The starting design is an 83-residue minibinder with four helices, modelled against a formylmethanofuran dehydrogenase subunit E domain-containing protein from the TACK group. All structures and binding changes described here are computational predictions, not observations.

Target sequence: MDVRALRSRADENSSKMNDILRWAIRFHGHLGPFLVLGLKAGFRAVELFGRNPFKLKAIVTLRRKLPYTCFLDGIQFSTGCTLGKGNIEVVEGDGIKVRFIYEDKELTLRVKEKVLREALNAKDLERYASKLLNLPSSKLFIERH

Starting binder: QEFSEDAYFVFNVAYKRTGNIEDGLYSLYMYFKYEGYTKKEGLKVLKEFLIELGFSEKEAEKYVKKVDKNIDKYVEEFEKIFN

Predicted complex (target, then binder):
């Protein structure tokens, strides 16, 4: 038995999320913790607002240096908020926060301080990133609407 | 029970990488553990997940028994990734 027998809308969306993960890794160059944090933040926004790559706007606050900026690749691949379309904006600031705006609705996600410190200090980046993939968004972010 | 897209994603990442249902279930167990599920609750929800995927009750129980045998060691190794 395999998962191909399942025919649900949720299963189709999870398959697309896995494709997005593969494409993001190929573009970004490796499976890193900041890439995963960006992907997970964007997946949360898509869960709430749907995938709306032309109407969704992301405003990301972070230090404009590696490895913080790797978060941006995750946001772009998960949501379609891109520099090319002008619907992602980067603001210099401490920590990592993203504010998603869709019509008159808003979602703010801030990477939890402990998660940020662990990501910055991880010795095995791919192994730590893989762990983050398994965690619910509530363990990664402080969420506000 | 309806499962979130995130739960399907977590299962499928491990399953598609390895081809093994058990690896998907280990990842999904950790997801629910971090959502606050006890071991008993986690094993029950894994069974429900497999039934939702189309497994028979008998097949689902067989996989959950395999997970149960190994899950305590798996959790220990997973949690060492930071420490």

Helix 1 of the binder lies along the target and sets Phe9 among target Met17, Asn18, Leu21, Phe43 and Leu133. From helix 2, Tyr31 and Tyr34 cover the target loop at Leu135 and Pro136. Leu53 in helix 3 meets the target's N-terminal end, while Phe78, Ile81 and Phe82 in helix 4 gather around target Lys131. Each candidate is built on the running best, initially this design, and compared with it.

As far as predicted binding goes, the first candidate, Tyr31Glu, is strongly detrimental. The binder's tyrosine rests against target Leu135 and Pro136, and with glutamate there the binder cannot be placed reliably. A charged carboxylate is probably a poor substitute for a ring on this nonpolar surface.

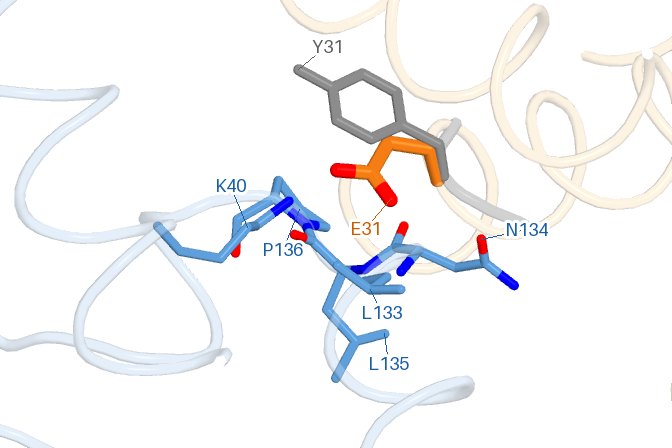
Tyr31Glu laid onto the earlier pose near target Leu135 and Pro136, with the old side chain gray, the new one orange and target residues blue. Each close-up shows one of several predicted models, with close polar atoms joined by dashes; the discussion ignores those that don't recur across predictions.

Introduced together, Ile21Thr and Leu53Ile are a major predicted setback. Binder Ile21 only grazes target Met1 and Val3, whereas Leu53 sits against target Val3 and Leu6. One mutation adds polarity and the other moves a side-chain branch, and either could explain why no dependable complex emerges.

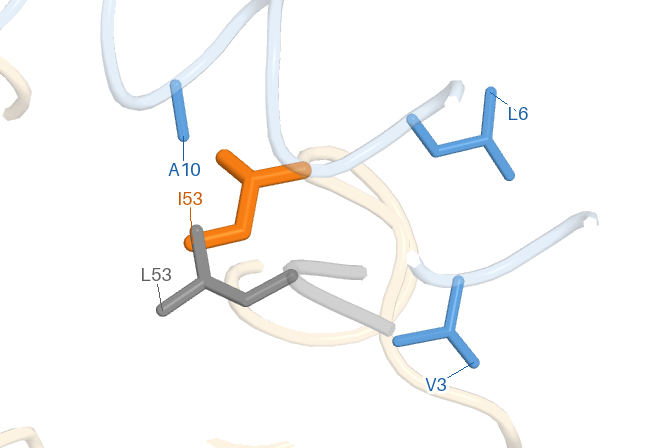
Leu53Ile beside target Val3, Leu6 and Ala10.

For Asp6Tyr with Phe78Met, computed affinity falls far below the running best. Binder Asp6 has no lasting contact, but Phe78 lies against target Lys131, Asn134 and Leu135. The candidate's placement is uncertain, and the added bulk at position 6 cannot be separated from the lost ring at 78.

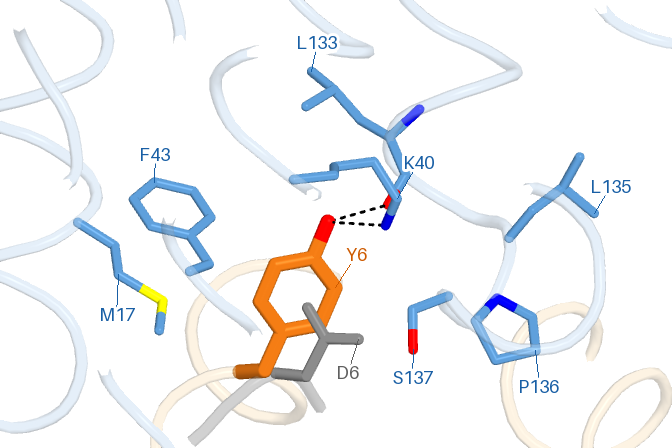
Asp6Tyr near target Lys40, Phe43, Pro136 and Ser137.

With Glu79Trp, predicted binding weakens sharply. The binder's glutamate in helix 4 only brushes target Lys131, so the contacts do not explain why the candidate finds no clear position. Losing a longer-range attraction to that lysine is one possibility.

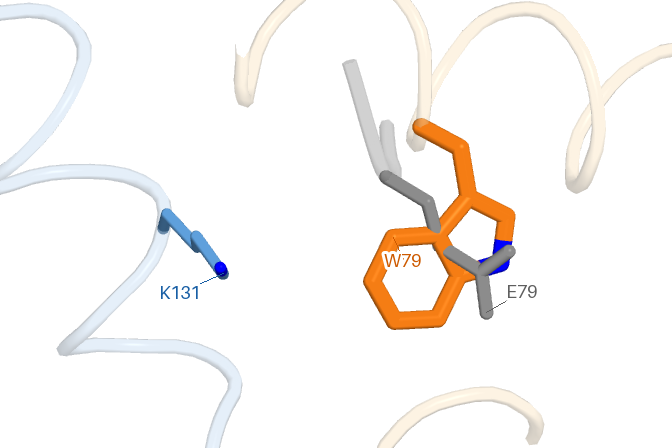
Glu79Trp beside target Lys131.

With Tyr8His and Phe11Lys, the modelled association seems to deteriorate badly. The original helix 1 rings cover target Ala10 and Val3, respectively, and the replacements yield no trustworthy arrangement. More polar side chains may suit these small nonpolar partners poorly, though neither mutation is tested alone.

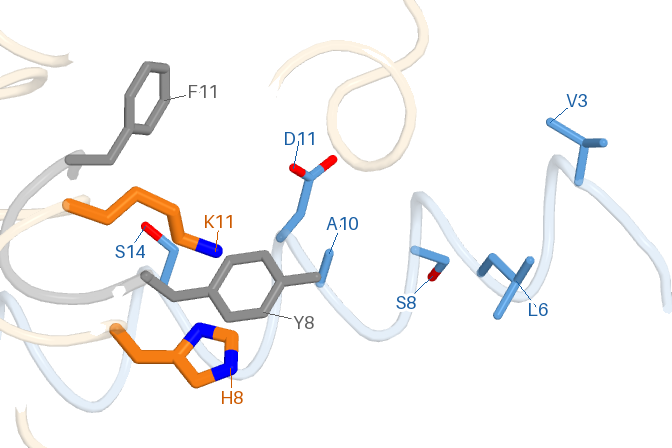
Tyr8His and Phe11Lys near target Val3, Leu6, Ala10 and Asp11.

In terms of predicted binding, Tyr31Asn with Ile81Thr is detrimental. Binder Asn31 keeps target Pro136 and hydrogen-bonds to the backbone of Asn134, but loses Leu135. Binder Thr81 hydrogen-bonds to target Lys131 while giving up isoleucine's contacts with Arg127 and Tyr128. The binder also shifts: its Glu5 leaves target Asn13, its Tyr8 moves from target Ala10 to Lys16 and Met17, and its Phe11 reaches Met17 too. The new hydrogen bonds apparently do not repay what is lost.

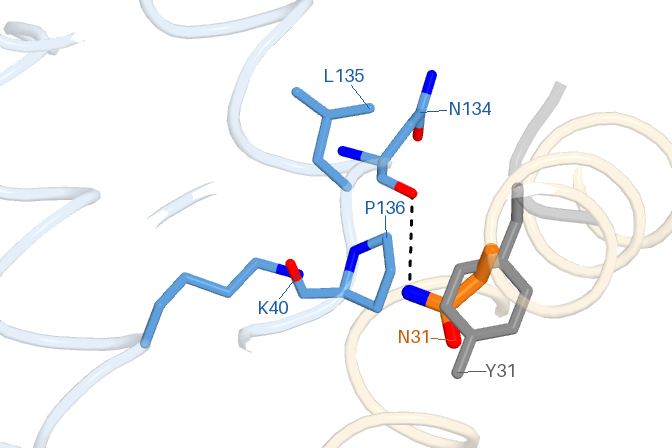
Tyr31Asn beside target Asn134, Leu135 and Pro136.

Introduced into this binder, Tyr31Ser is a severe setback for modelled binding. No convincing complex is found. Serine retains a hydroxyl but lacks the ring that covers target Leu135 and Pro136, which suggests that the ring is what counts.

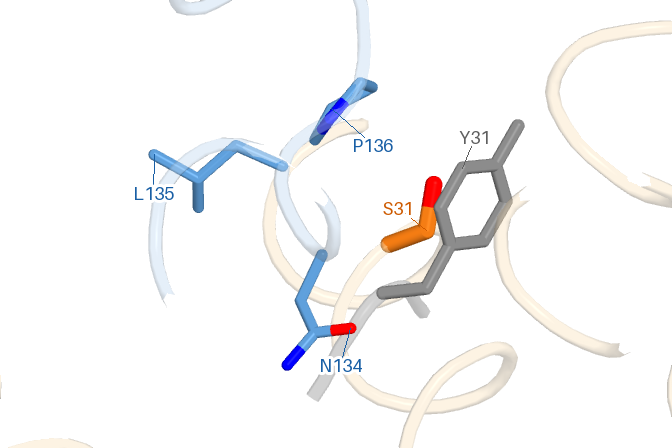
Tyr31Ser with target Asn134, Leu135 and Pro136.

Gly24Ala leaves predicted affinity greatly diminished versus the running best. Binder Gly24 makes no regular contact with the target, so the interface offers no explanation for the candidate's uncertain placement. An extra methyl group on helix 2 might crowd the binder's own fold.

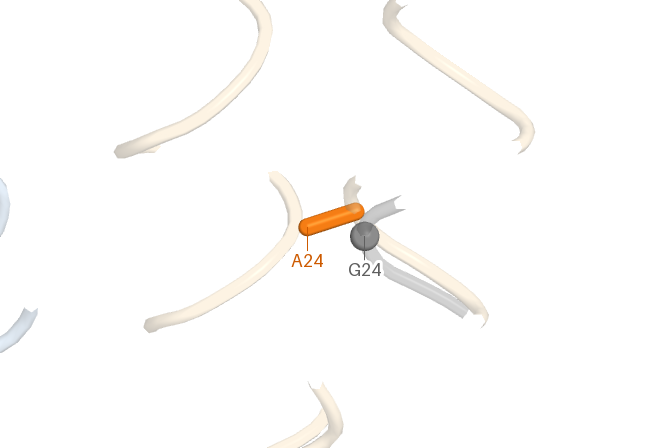
Gly24Ala, with no target residue close enough to be drawn.

With Tyr34Ile and Glu35Gln, computed binding weakens greatly. Binder Tyr34 spans target Leu135, Pro136 and Lys139, and Glu35 also leans on that proline. The candidate has no well-defined binding mode. It loses both a broad ring and a negative charge, and either may matter.

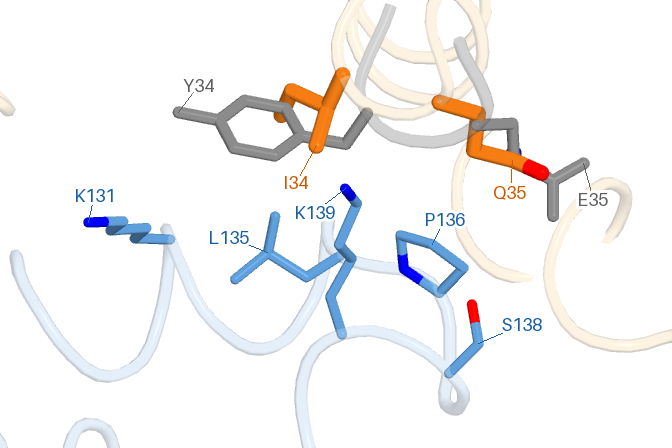
Tyr34Ile and Glu35Gln near target Leu135, Pro136 and Lys139.

With Leu53Val, the predicted association seems to deteriorate steeply. The binder no longer settles clearly on the target. Valine, like the isoleucine tried earlier, branches close to the backbone, so it may fit target Val3 and Leu6 less well than leucine or be less comfortable in helix 3.

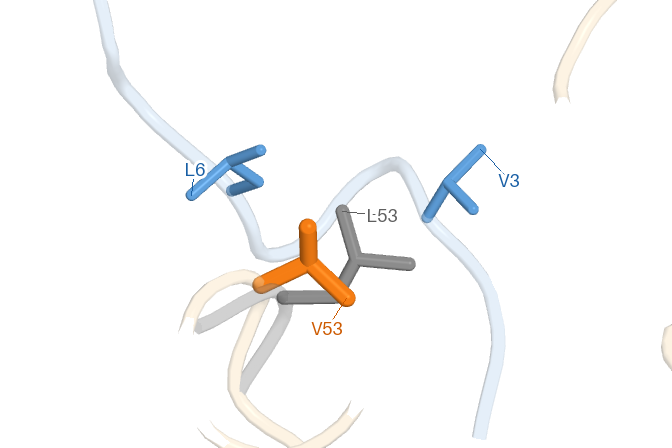
Leu53Val laid onto the earlier pose beside target Val3 and Leu6.

As far as modelled binding goes, Asp6Ser with Phe82Leu is beneficial. Binder Ser6 lightly touches target Glu47, where aspartate had no regular partner. Binder Leu82 keeps target Tyr128 and Lys131 and trades Glu118 for the nonpolar Leu135. Elsewhere, binder Asn12 gains a hydrogen bond to target Asp11. Better hydrophobic matching at 82 or removal of an unpaired charge at 6 could be responsible. Both mutations are carried forward in the new running best.

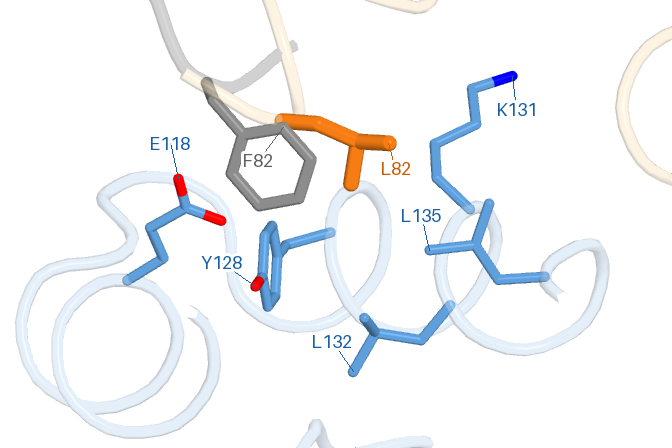
Phe82Leu among target Glu118, Tyr128, Lys131 and Leu135.

Added to this design, Ser27Asn and Glu35Ile are a large predicted setback. Binder Ser27 just reaches target Asn134, and Glu35 rests on target Pro136, but their replacements cannot be located with confidence. Crowding at 27 and a poorly fitting branched side chain at 35 are both plausible causes.

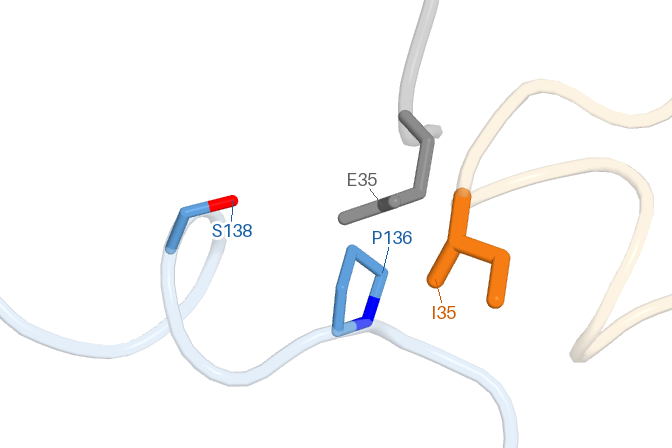
Glu35Ile beside target Pro136 and Ser138.

For Phe9Trp, predicted affinity is lower than in the running best. Tryptophan keeps all of phenylalanine's target neighbours and adds Ser14, so lost contacts are not the explanation. The larger ring may fit this mostly nonpolar pocket awkwardly: touching more residues need not mean fitting better.

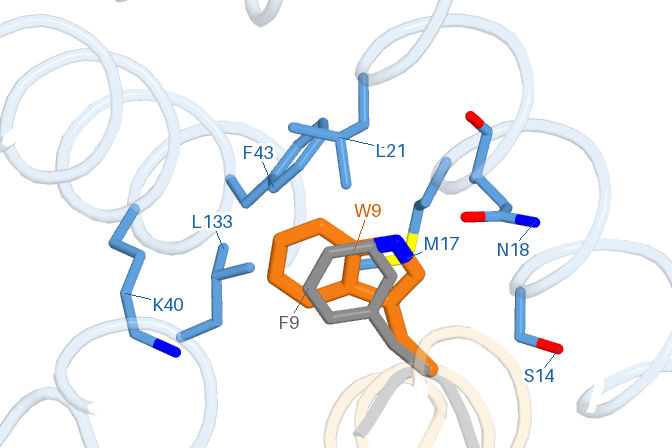
Phe9Trp among target Ser14, Met17, Leu21, Phe43 and Leu133.

With Ser6Glu, predicted binding improves. Where serine only skims target Glu47, glutamate forms a salt bridge with target Lys40, lies against Pro136 and hydrogen-bonds to both the backbone and side chain of Ser137. Binder Tyr34 meanwhile loses target Lys139. The original aspartate has the same charge without these contacts, so glutamate's extra methylene probably supplies the necessary reach. This candidate becomes the running best.

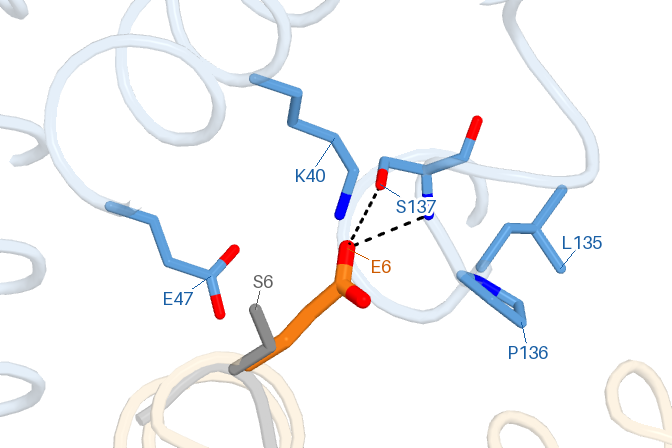
Ser6Glu near target Lys40, Glu47, Pro136 and Ser137.

For computed binding, Tyr31Ile is highly detrimental. Isoleucine is hydrophobic, yet it gives no reliable complex. Taken with the other mutations at this position, this suggests that target Leu135 and Pro136 favor the reach and flat face of a ring.

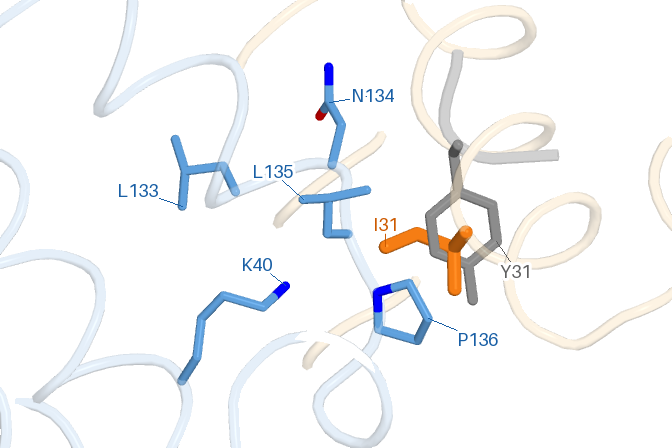
Tyr31Ile beside target Asn134, Leu135 and Pro136.

Introduced into the running best, Phe9Tyr is a major setback for predicted binding. A single added hydroxyl leaves the binder's position unresolved. Burying that group among target Met17, Leu21, Phe43 and Leu133 would likely strip it of water without adequate hydrogen bonding in return.

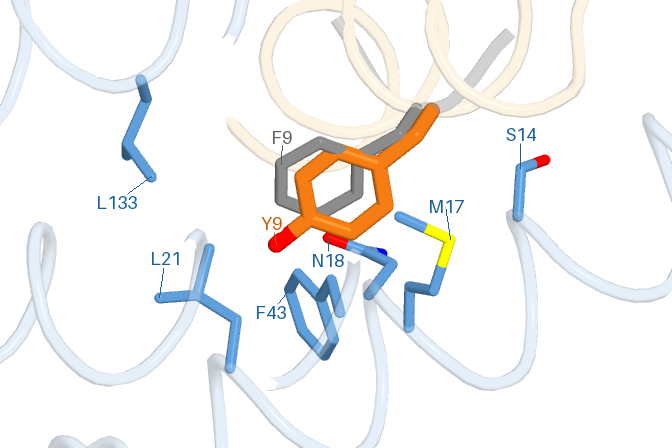
Phe9Tyr laid onto the earlier pose among target Met17, Leu21, Phe43 and Leu133.

Phe9Tyr paired with Ser27Thr leaves expected affinity far below the running best. In that design, binder Ser27 hydrogen-bonds to target Asn134, but the candidate gives no credible arrangement to compare. Phe9Tyr is damaging enough alone, so little can be said of threonine except that it offers no rescue.

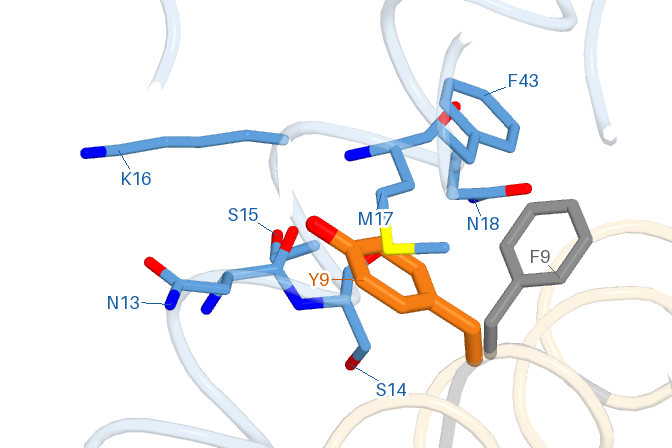
Phe9Tyr laid onto the earlier pose near target Ser14, Met17, Asn18 and Phe43.

With Lys16Glu and Ile21Val, the modelled association seems to hold. Binder position 16 exchanges a hydrogen bond to target Ser15 for one to Asn18 and a salt bridge with Arg22. Neither side chain at binder position 21 has a persistent target contact. The new charge pair may gain little in competition with water, or valine may offset it. Neither mutation is carried forward.

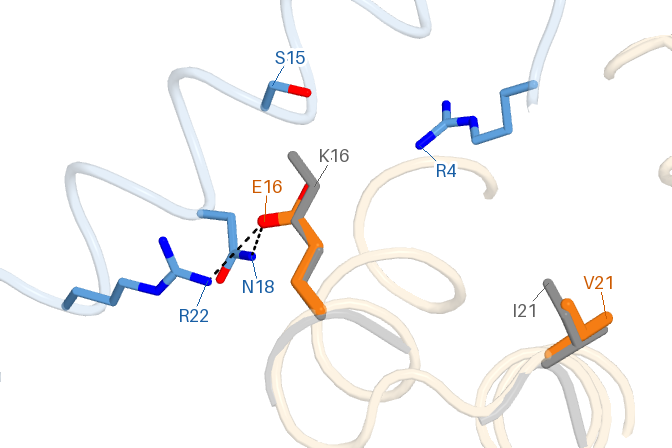
Lys16Glu and Ile21Val with target Arg4, Ser15, Asn18 and Arg22.

The best design overall carries Asp6Glu, reached by way of serine, and Phe82Leu. It is predicted to bind far better than the starting design, with a confidently modelled interface.

Final binder: QEFSEEAYFVFNVAYKRTGNIEDGLYSLYMYFKYEGYTKKEGLKVLKEFLIELGFSEKEAEKYVKKVDKNIDKYVEEFEKILN

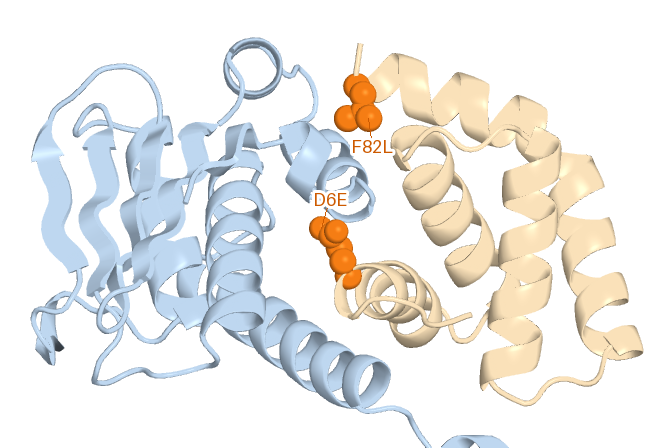
The whole final complex, with the target pale blue, the binder pale orange and the side chains of Asp6Glu and Phe82Leu as orange spheres.

Against this target, the predictions favor well-fitted nonpolar side chains bordered by polar ones long enough to reach their partners. Binder position 9 does best with phenylalanine in the pocket formed by target Met17, Leu21, Phe43 and Leu133. Position 31 favors tyrosine over target Leu135 and Pro136, with binder Tyr34 and Phe78 alongside. Position 6 favors glutamate, which reaches target Lys40 and Ser137. Binder Ile81 and Leu82 cover the surface around target Lys131, though the evidence for each comes from paired mutations.

The predictions argue against enlarging the ring at binder position 9 or adding a hydroxyl to it, removing the ring at 31, and placing a beta-branched residue at 53. They also favor keeping Gly24 and Glu79, whose sparse contact with the target does not make them safe to change.